Interviewer: What is the target?

Designer: It is a bacterial protein region classed as a DNA polymerase beta domain, and the binder is a nanobody.

Interviewer: And the site?

Designer: It takes in a short strand, parts of helices and the neighbouring loops. All structures and outcomes here are a model's predictions, plausible but unconfirmed by measurement.

Interviewer: The target sequence is: MLTQEQILSLLRRNKAYLCHEYGVKTIGIFGSYAKGCATEESDVDVLVEFERPIGFRFVEFAEYLEKLLGRHVDVLTPAGVQGIRMAAVAMDIAGSVVCV

The starting nanobody, numbered sequentially along its chain, is: QVQLVESGGGSVQAGGSLRLSCAASGNSFFIHRAGWFRQAPGKEREGVAALFKHNGQGYYADSVKGRFTVSLDNAKNTVYLQMNSLKPEDTALYYCAARGRKPDLDDQPGPLFDYWGQGTQVTVSA

Co-folded model of the target and the binder:
């Protein structure tokens, strides 16, 4: 199981590539890995903002992150967060983000 | 073993609508990521729409954005593609693809999706 530090290090080391190839503006983690309560079954929750929408390439991006981290990732954008119906969940995400 | 079965294809006139379904079956398989792809005769297969289970947003090819909507019914383990304002150029064999929660732990690139359906034909007449 990766630690929070290991995940952040992998993302940080690859940020230039993500920016250049996919137009990533900001990227961070949230959820159990950001809060320090992850288990072996936990997904890595990633919040990403793109310079502009990348359309279907989003699937490519998600797969790249999964290979990089060796775990399933759940990738949200600010638009995805705004679509969350439960305000408490959206607020929790915003409060737990650890940016790289 | 996992099986994906598409349904809902058929013939429709331009401007019409169709709803495709892709039901997943298999012991302990639950859709975490799904996509719709299409291939017209003599053309390369292209991605149409994709959905991640916990993301409230679908991702679409430019050619279908605003006309198609992807959704997931977790209770039925089924992904849908609602196709509105259909055009003759939407005519193709439509494939469902899906992946569960199992991570790819290898360094090498893997497939975008683990399982594929056999396809359902959509024909849009002028």
């Amino acid at each position: 199981m990766l630690t929070q530090e290991q995940i952040l290090s992998l993302l940080r080391r690859n940020k230039a590539y993500l920016c250049h190839e996919y137009g990533v503006k900001t990227i961070g983690i949230f959820g159990s890995y950001a809060k320090g309560c992850a288990t072996e079954e936990s997904d890595v929750d990633v919040l990403v903002e793109f310079e502009r929408p990348i359309g279907f390439r989003f699937v490519e991006f998600a797969e790249y992150l999964e290979k990089l981290l060796g775990r399933h990732v759940d990738v949200l954008t600010p638009a995805g967060v705004q679509g969350i119906r439960m305000a408490a969940v959206a607020m929790d995400i915003a409060g737990s983000v650890v940016c790289v | 073993q996992v099986q994906l079965v598409e349904s809902g294809g058929g013939s429709v006139q331009a401007g019409g609508s169709l709803r495709l379904s892709c039901a997943a079956s298999g012991n302990s398989f639950f859709i975490h990521r799904a996509g719709w792809f299409r291939q017209a005769p003599g053309k390369e297969r292209e991605g149409v729409a994709a959905l991640f289970k916990h993301n409230g947003q679908g991702y679409y090819a430019d050619s279908v954005k605003g006309r198609f909507t992807v959704s997931l019914d977790n209770a039925k383990n089924t992904v849908y593609l609602q196709m509105n304002s259909l055009k003759p150029e939407d005519t193709a064999l439509y494939y469902c693809a899906a992946r569960g929660r199992k991570p790819d732990l290898d360094d090498q690139p893997g497939p975008l999706f683990d399982y594929w359906g056999q396809g359902t034909q959509v024909t849009v007449s002028a």

What does the nanobody mutation N to R at position 55 do?

Designer: Computed binding goes down. Neither version of this CDR2 loop gives a reliable placement on the target, so contacts cannot say why.

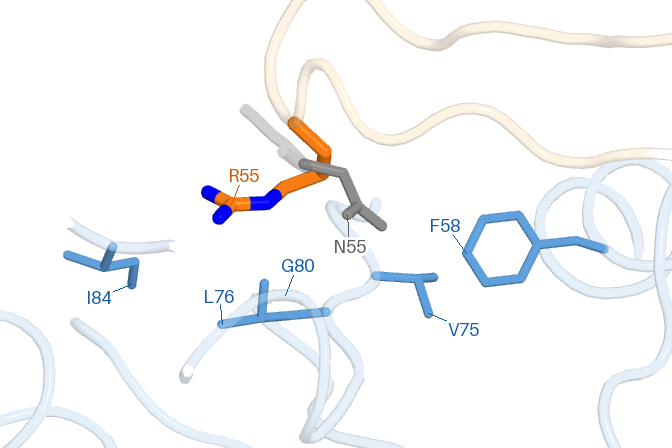
N to R at position 55 near target V75 and L76, with the old side chain gray, the new orange and target residues blue. In every panel, a dashed line is a polar contact in that particular model; only those that persist from model to model count as bonds in the text.

Interviewer: How about Y to W at position 59 with G to W at position 100?

Designer: The pair is inferior by the score. With tryptophans in CDR2 and CDR3, the docking remains uncertain.

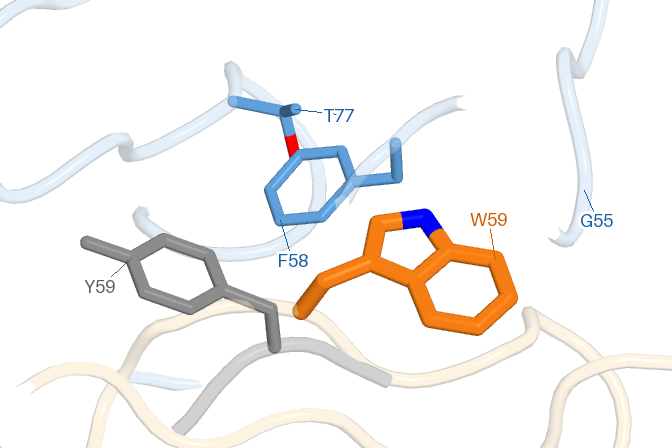
Y to W at position 59 near target F58, the old binder overlaid on the new pose.

Interviewer: And A to I at position 50 with G to P at position 100?

Designer: That design is predicted to bind more weakly. The same two loops change, again without a dependable pose.

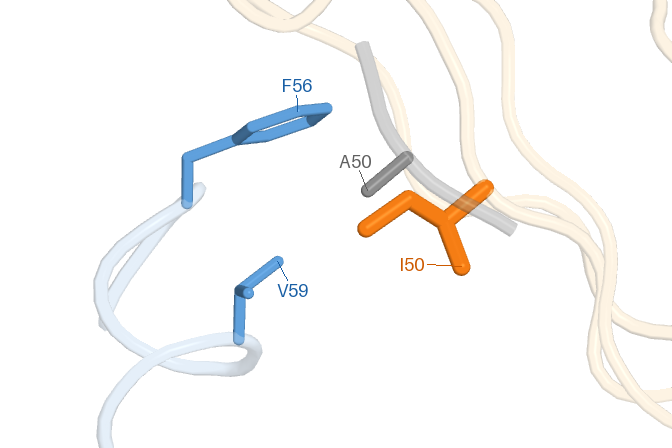
A to I at position 50 near target F56 and V59.

Interviewer: What about H to K at position 54, Y to K at position 59 and P to W at position 109?

Designer: Computed binding falls. Two CDR2 lysines and a CDR3 tryptophan leave the placement unresolved.

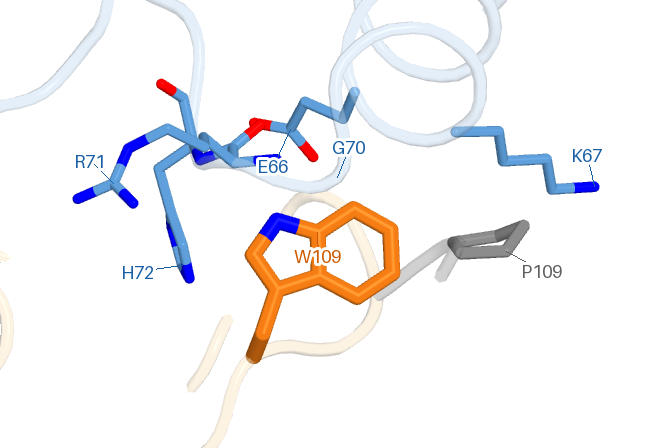
P to W at position 109 near target E66 and R71, the old binder overlaid on the new pose.

Interviewer: D to E at position 106?

Designer: Computed binding is about unchanged. This CDR3 side chain lengthens but keeps its charge, and the pose stays uncertain. The start remains the running best.

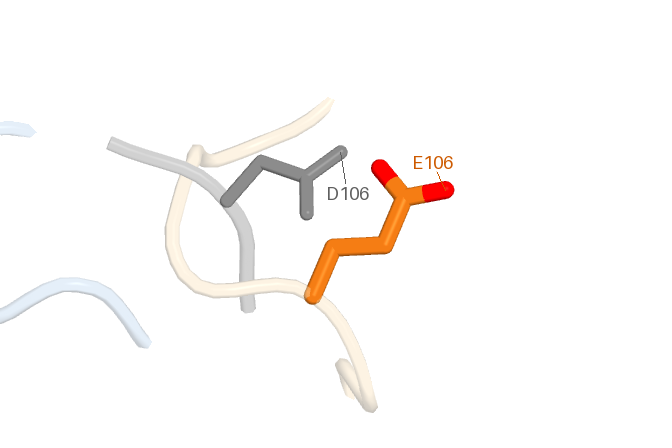
D to E at position 106, old binder overlaid on the new pose, with no target residue nearby.

Interviewer: What comes of H to Y at position 54 with L to V at position 105?

Designer: Computed binding goes up, making this the running best. A credible pose appears, though Y54 in CDR2 only grazes target L76, G80 and V81, and V105 in CDR3 makes no lasting contact. Neither can be credited alone.

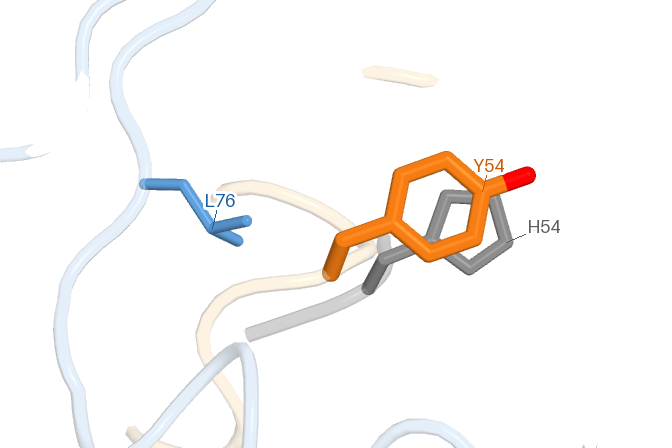
H to Y at position 54 near target L76, the old binder overlaid on the new pose.

Interviewer: From there, P to F at position 103 with Q to K at position 108?

Designer: This is inferior by the score. In CDR3, phenylalanine rests against target H72 as proline does, while lysine loses glutamine's faint touch on that residue. Binder R101 gains a salt bridge to target D74, so the contacts do not readily explain the drop.

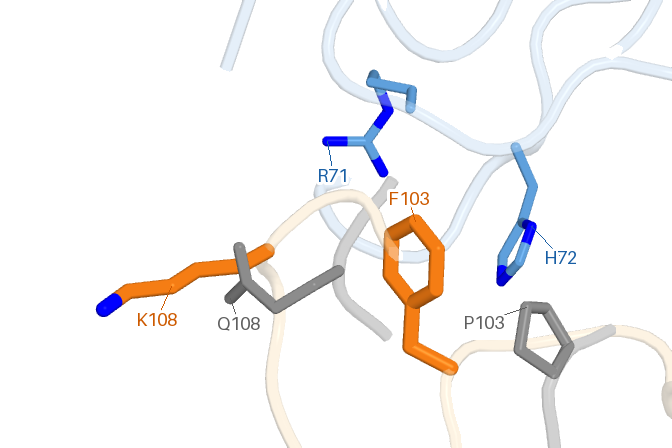
P to F at position 103 and Q to K at position 108 near target R71 and H72.

Interviewer: N to I at position 55 with R to K at position 101?

Designer: Computed binding drops sharply, and the pose becomes unreliable. Beforehand, R101 merely brushes target D43, whereas N55 hydrogen-bonds to the backbone of target V75 and T77. Isoleucine's side chain cannot make those bonds, a plausible but unisolated cause.

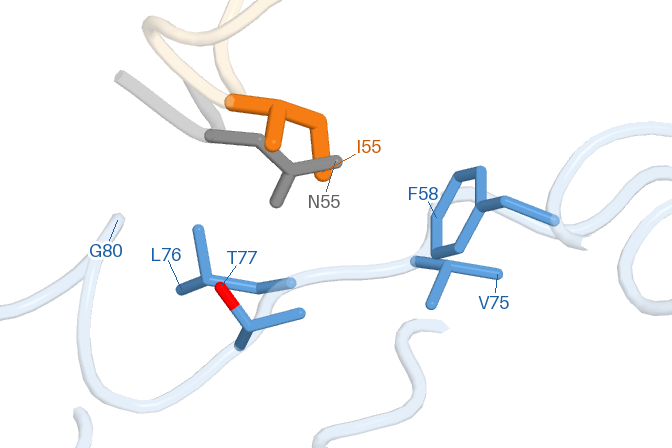
N to I at position 55 near target V75, L76 and T77.

Interviewer: Take H to E at position 32, N to V at position 55 and Y to F at position 59.

Designer: The variant is predicted to bind more weakly. In CDR1, histidine's hydrogen bond to target D74 gives way to a like charge, probably repulsive. Valine lies against target F58 but lacks asparagine's side-chain bonds, while phenylalanine keeps tyrosine's packing with target G55 and F58.

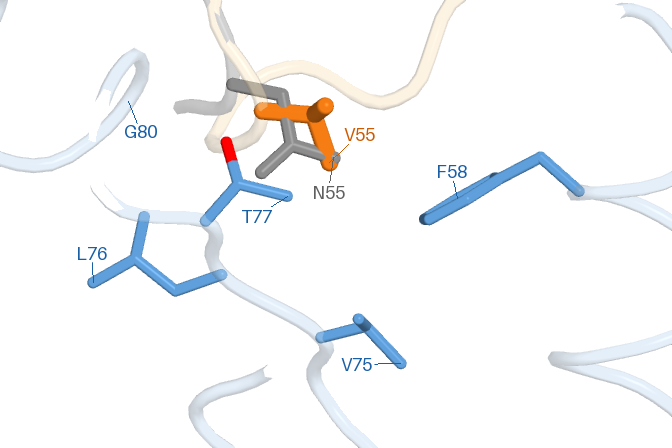
N to V at position 55 near target F58, V75 and T77.

Interviewer: And Q to E at position 57, D to I at position 104 and P to V at position 111?

Designer: Together they are superior by the score and are carried forward. E57 skims target T77 and A79, I104 has no stable contact, and position 111 shifts its light touch from target E63 to E66. Binder G110 gains a backbone hydrogen bond to target E66, so the benefit may be indirect.

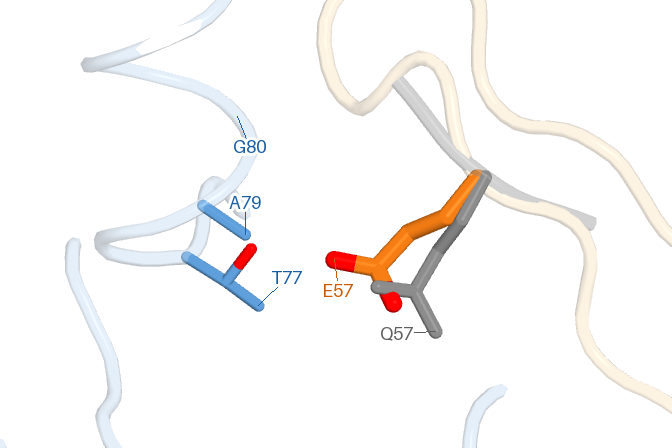
Q to E at position 57 near target T77 and A79.

Interviewer: What about F to L at position 52 with D to V at position 106?

Designer: That design is predicted to bind far more weakly, and its docking becomes doubtful. In the running best, F52 in CDR2 sits against target F58, V59 and A62, a hydrophobic helical patch, while D106 hardly reaches target H72. Either mutation could contribute.

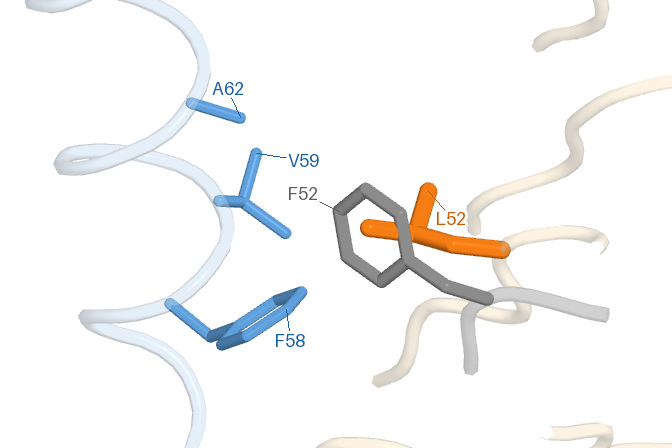
F to L at position 52 near target F58, V59 and A62.

Interviewer: P to H at position 103?

Designer: Computed binding rises, and histidine joins the running best. Both residues lean on target H72, so the contacts leave the gain unexplained. A polar ring may suit surroundings that include acidic target D43.

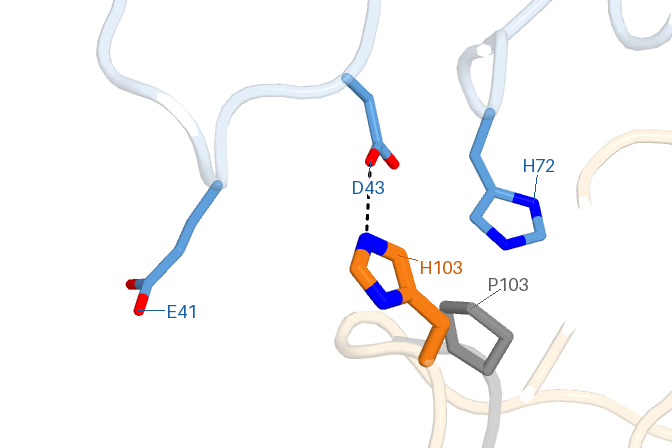
P to H at position 103 near target E41, D43 and H72.

Interviewer: And F to L at position 52 by itself?

Designer: It is far inferior by the score. Leucine keeps contact with target F58 but loses V59, and binder N55 loses its bond to the target V75 backbone. The larger ring probably both covers the patch and steadies CDR2.

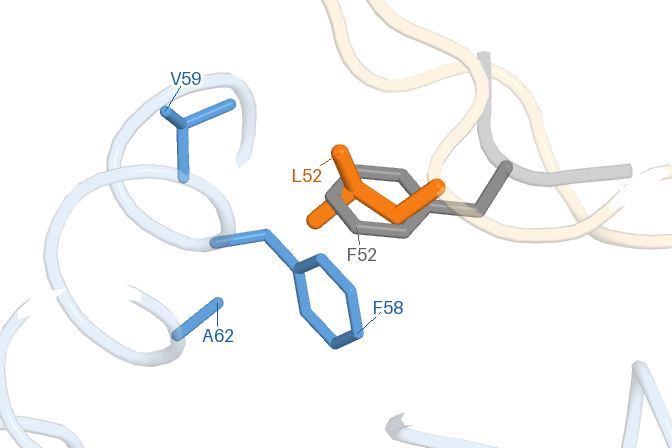
F to L at position 52 beside target F58, V59 and A62.

Interviewer: Consider Y to L at position 59, R to S at position 99 and G to M at position 110.

Designer: Computed binding falls steeply, leaving no trustworthy pose. Three contacts are at stake together: Y59 against target G55 and F58, the R99 salt bridge to target D43, and the G110 backbone bond to target E66.

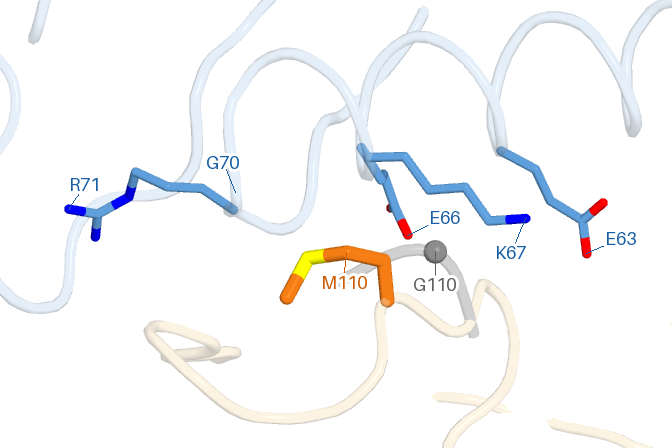
G to M at position 110 near target E63, E66 and K67.

Interviewer: G to N at position 110?

Designer: The nanobody is predicted to bind much more weakly. Asparagine meets target K67 instead of bonding to E66. Binder R99 gains a salt bridge to target E66, but binder R33, N55 and D107 lose polar links to target D74, T77 and H72, respectively. A side chain here seemingly displaces the loop and disturbs the wider interface.

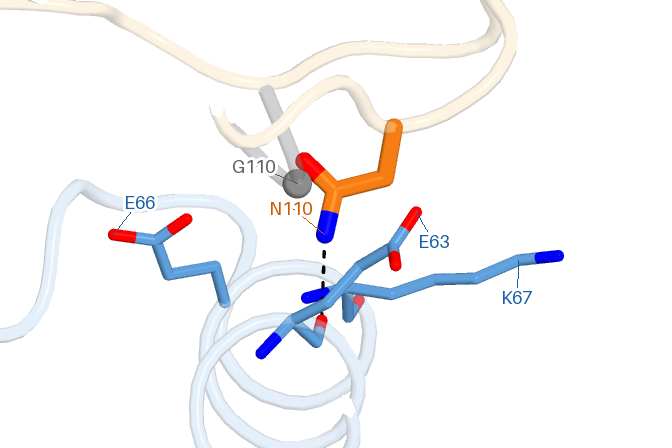
G to N at position 110 near target E66 and K67.

Interviewer: How about N to Y at position 55 with L to R at position 112?

Designer: The pair is far inferior by the score and cannot be placed reliably. Tyrosine replaces the small amide that bonds to the target backbone. Arginine puts a charge where leucine lies along target V59, A62, E63 and E66. Either could be disruptive.

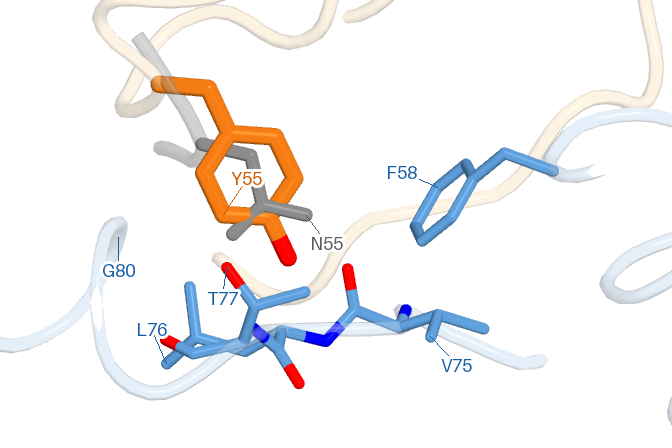
N to Y at position 55 near target V75 and T77, the variant overlaid on the earlier pose.

Interviewer: Y to L at position 59 alone?

Designer: Computed binding goes down. Leucine still contacts target G55 and F58, but binder N55 leaves target V75, L76 and T77 for F58. Tyrosine may help hold CDR2 in register.

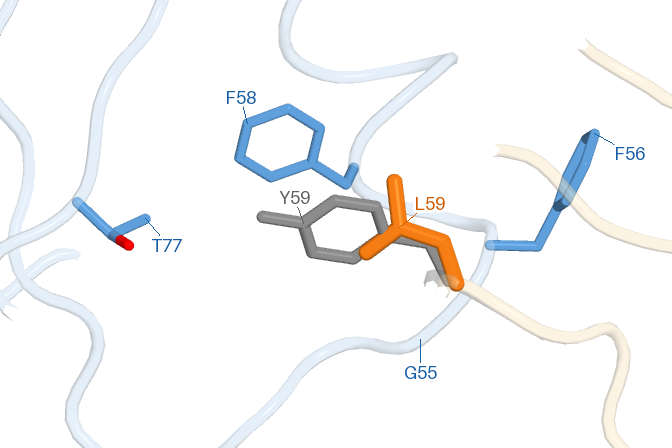
Y to L at position 59 near target G55 and F58.

Interviewer: N to D at position 55 with P to T at position 109?

Designer: This variant is predicted to bind far more weakly. Aspartate stays against target L76 but loses both bonds to the backbone, perhaps because it lacks asparagine's hydrogen-bond donor. Threonine only brushes the region where proline nestles against target E66, G70 and R71. Binder D107 and L112 also lose contacts, although R99 gains a salt bridge to target E66.

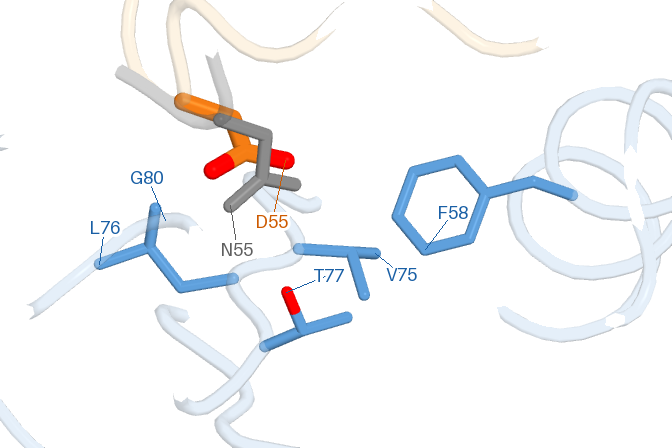
N to D at position 55 near target V75, L76 and T77.

Interviewer: What about R to K at position 99 with L to Y at position 112?

Designer: The design is predicted to bind more tightly and becomes the running best. Lysine gives up the salt bridge to target D43 and just reaches H72. Tyrosine keeps leucine's packing with target V59, A62 and E63, drops E66 and adds a backbone hydrogen bond to E63. Binder F52 shifts from target F58 to D74 and V75. The mutations' shares cannot be separated.

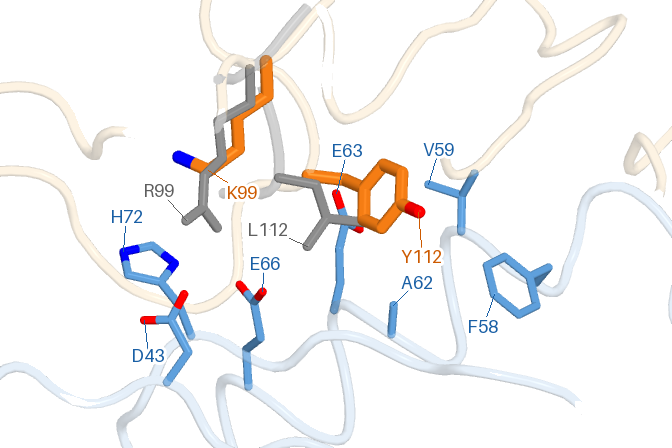
R to K at position 99 and L to Y at position 112 near target D43, V59, E63 and H72.

Interviewer: Which design is best overall?

Designer: That one, which is far superior to the start by the score and has a confidently modelled interface. It carries Y54, E57, K99, H103, I104, V105, V111 and Y112.

Its sequence is: QVQLVESGGGSVQAGGSLRLSCAASGNSFFIHRAGWFRQAPGKEREGVAALFKYNGEGYYADSVKGRFTVSLDNAKNTVYLQMNSLKPEDTALYYCAAKGRKHIVDDQPGVYFDYWGQGTQVTVSA

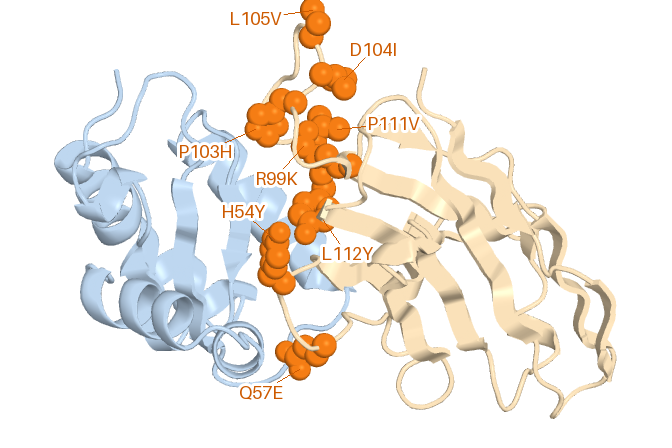
The final complex, with the target pale blue, the binder pale orange and side chains differing from the start as orange spheres.

Interviewer: What does this target want from a binder?

Designer: The predictions favor aromatic cover for its hydrophobic helix: binder F37 on target F56, Y59 on target F58, and Y112 and F113 on target V59. Along the strand, they favor precise polar partners: binder H32 and R33 for target D74, and the small amide of binder N55 for the backbone of target V75 and T77, with the binder's F52 ring alongside. In CDR3, they favor H103 and D107 against target H72, and compact P109 and G110 beside target E66.

They argue against leucine at binder position 52 or 59 and a side chain at 110. Mostly on evidence from combined mutations, they also disfavor replacing binder N55 or putting an acid beside target D74.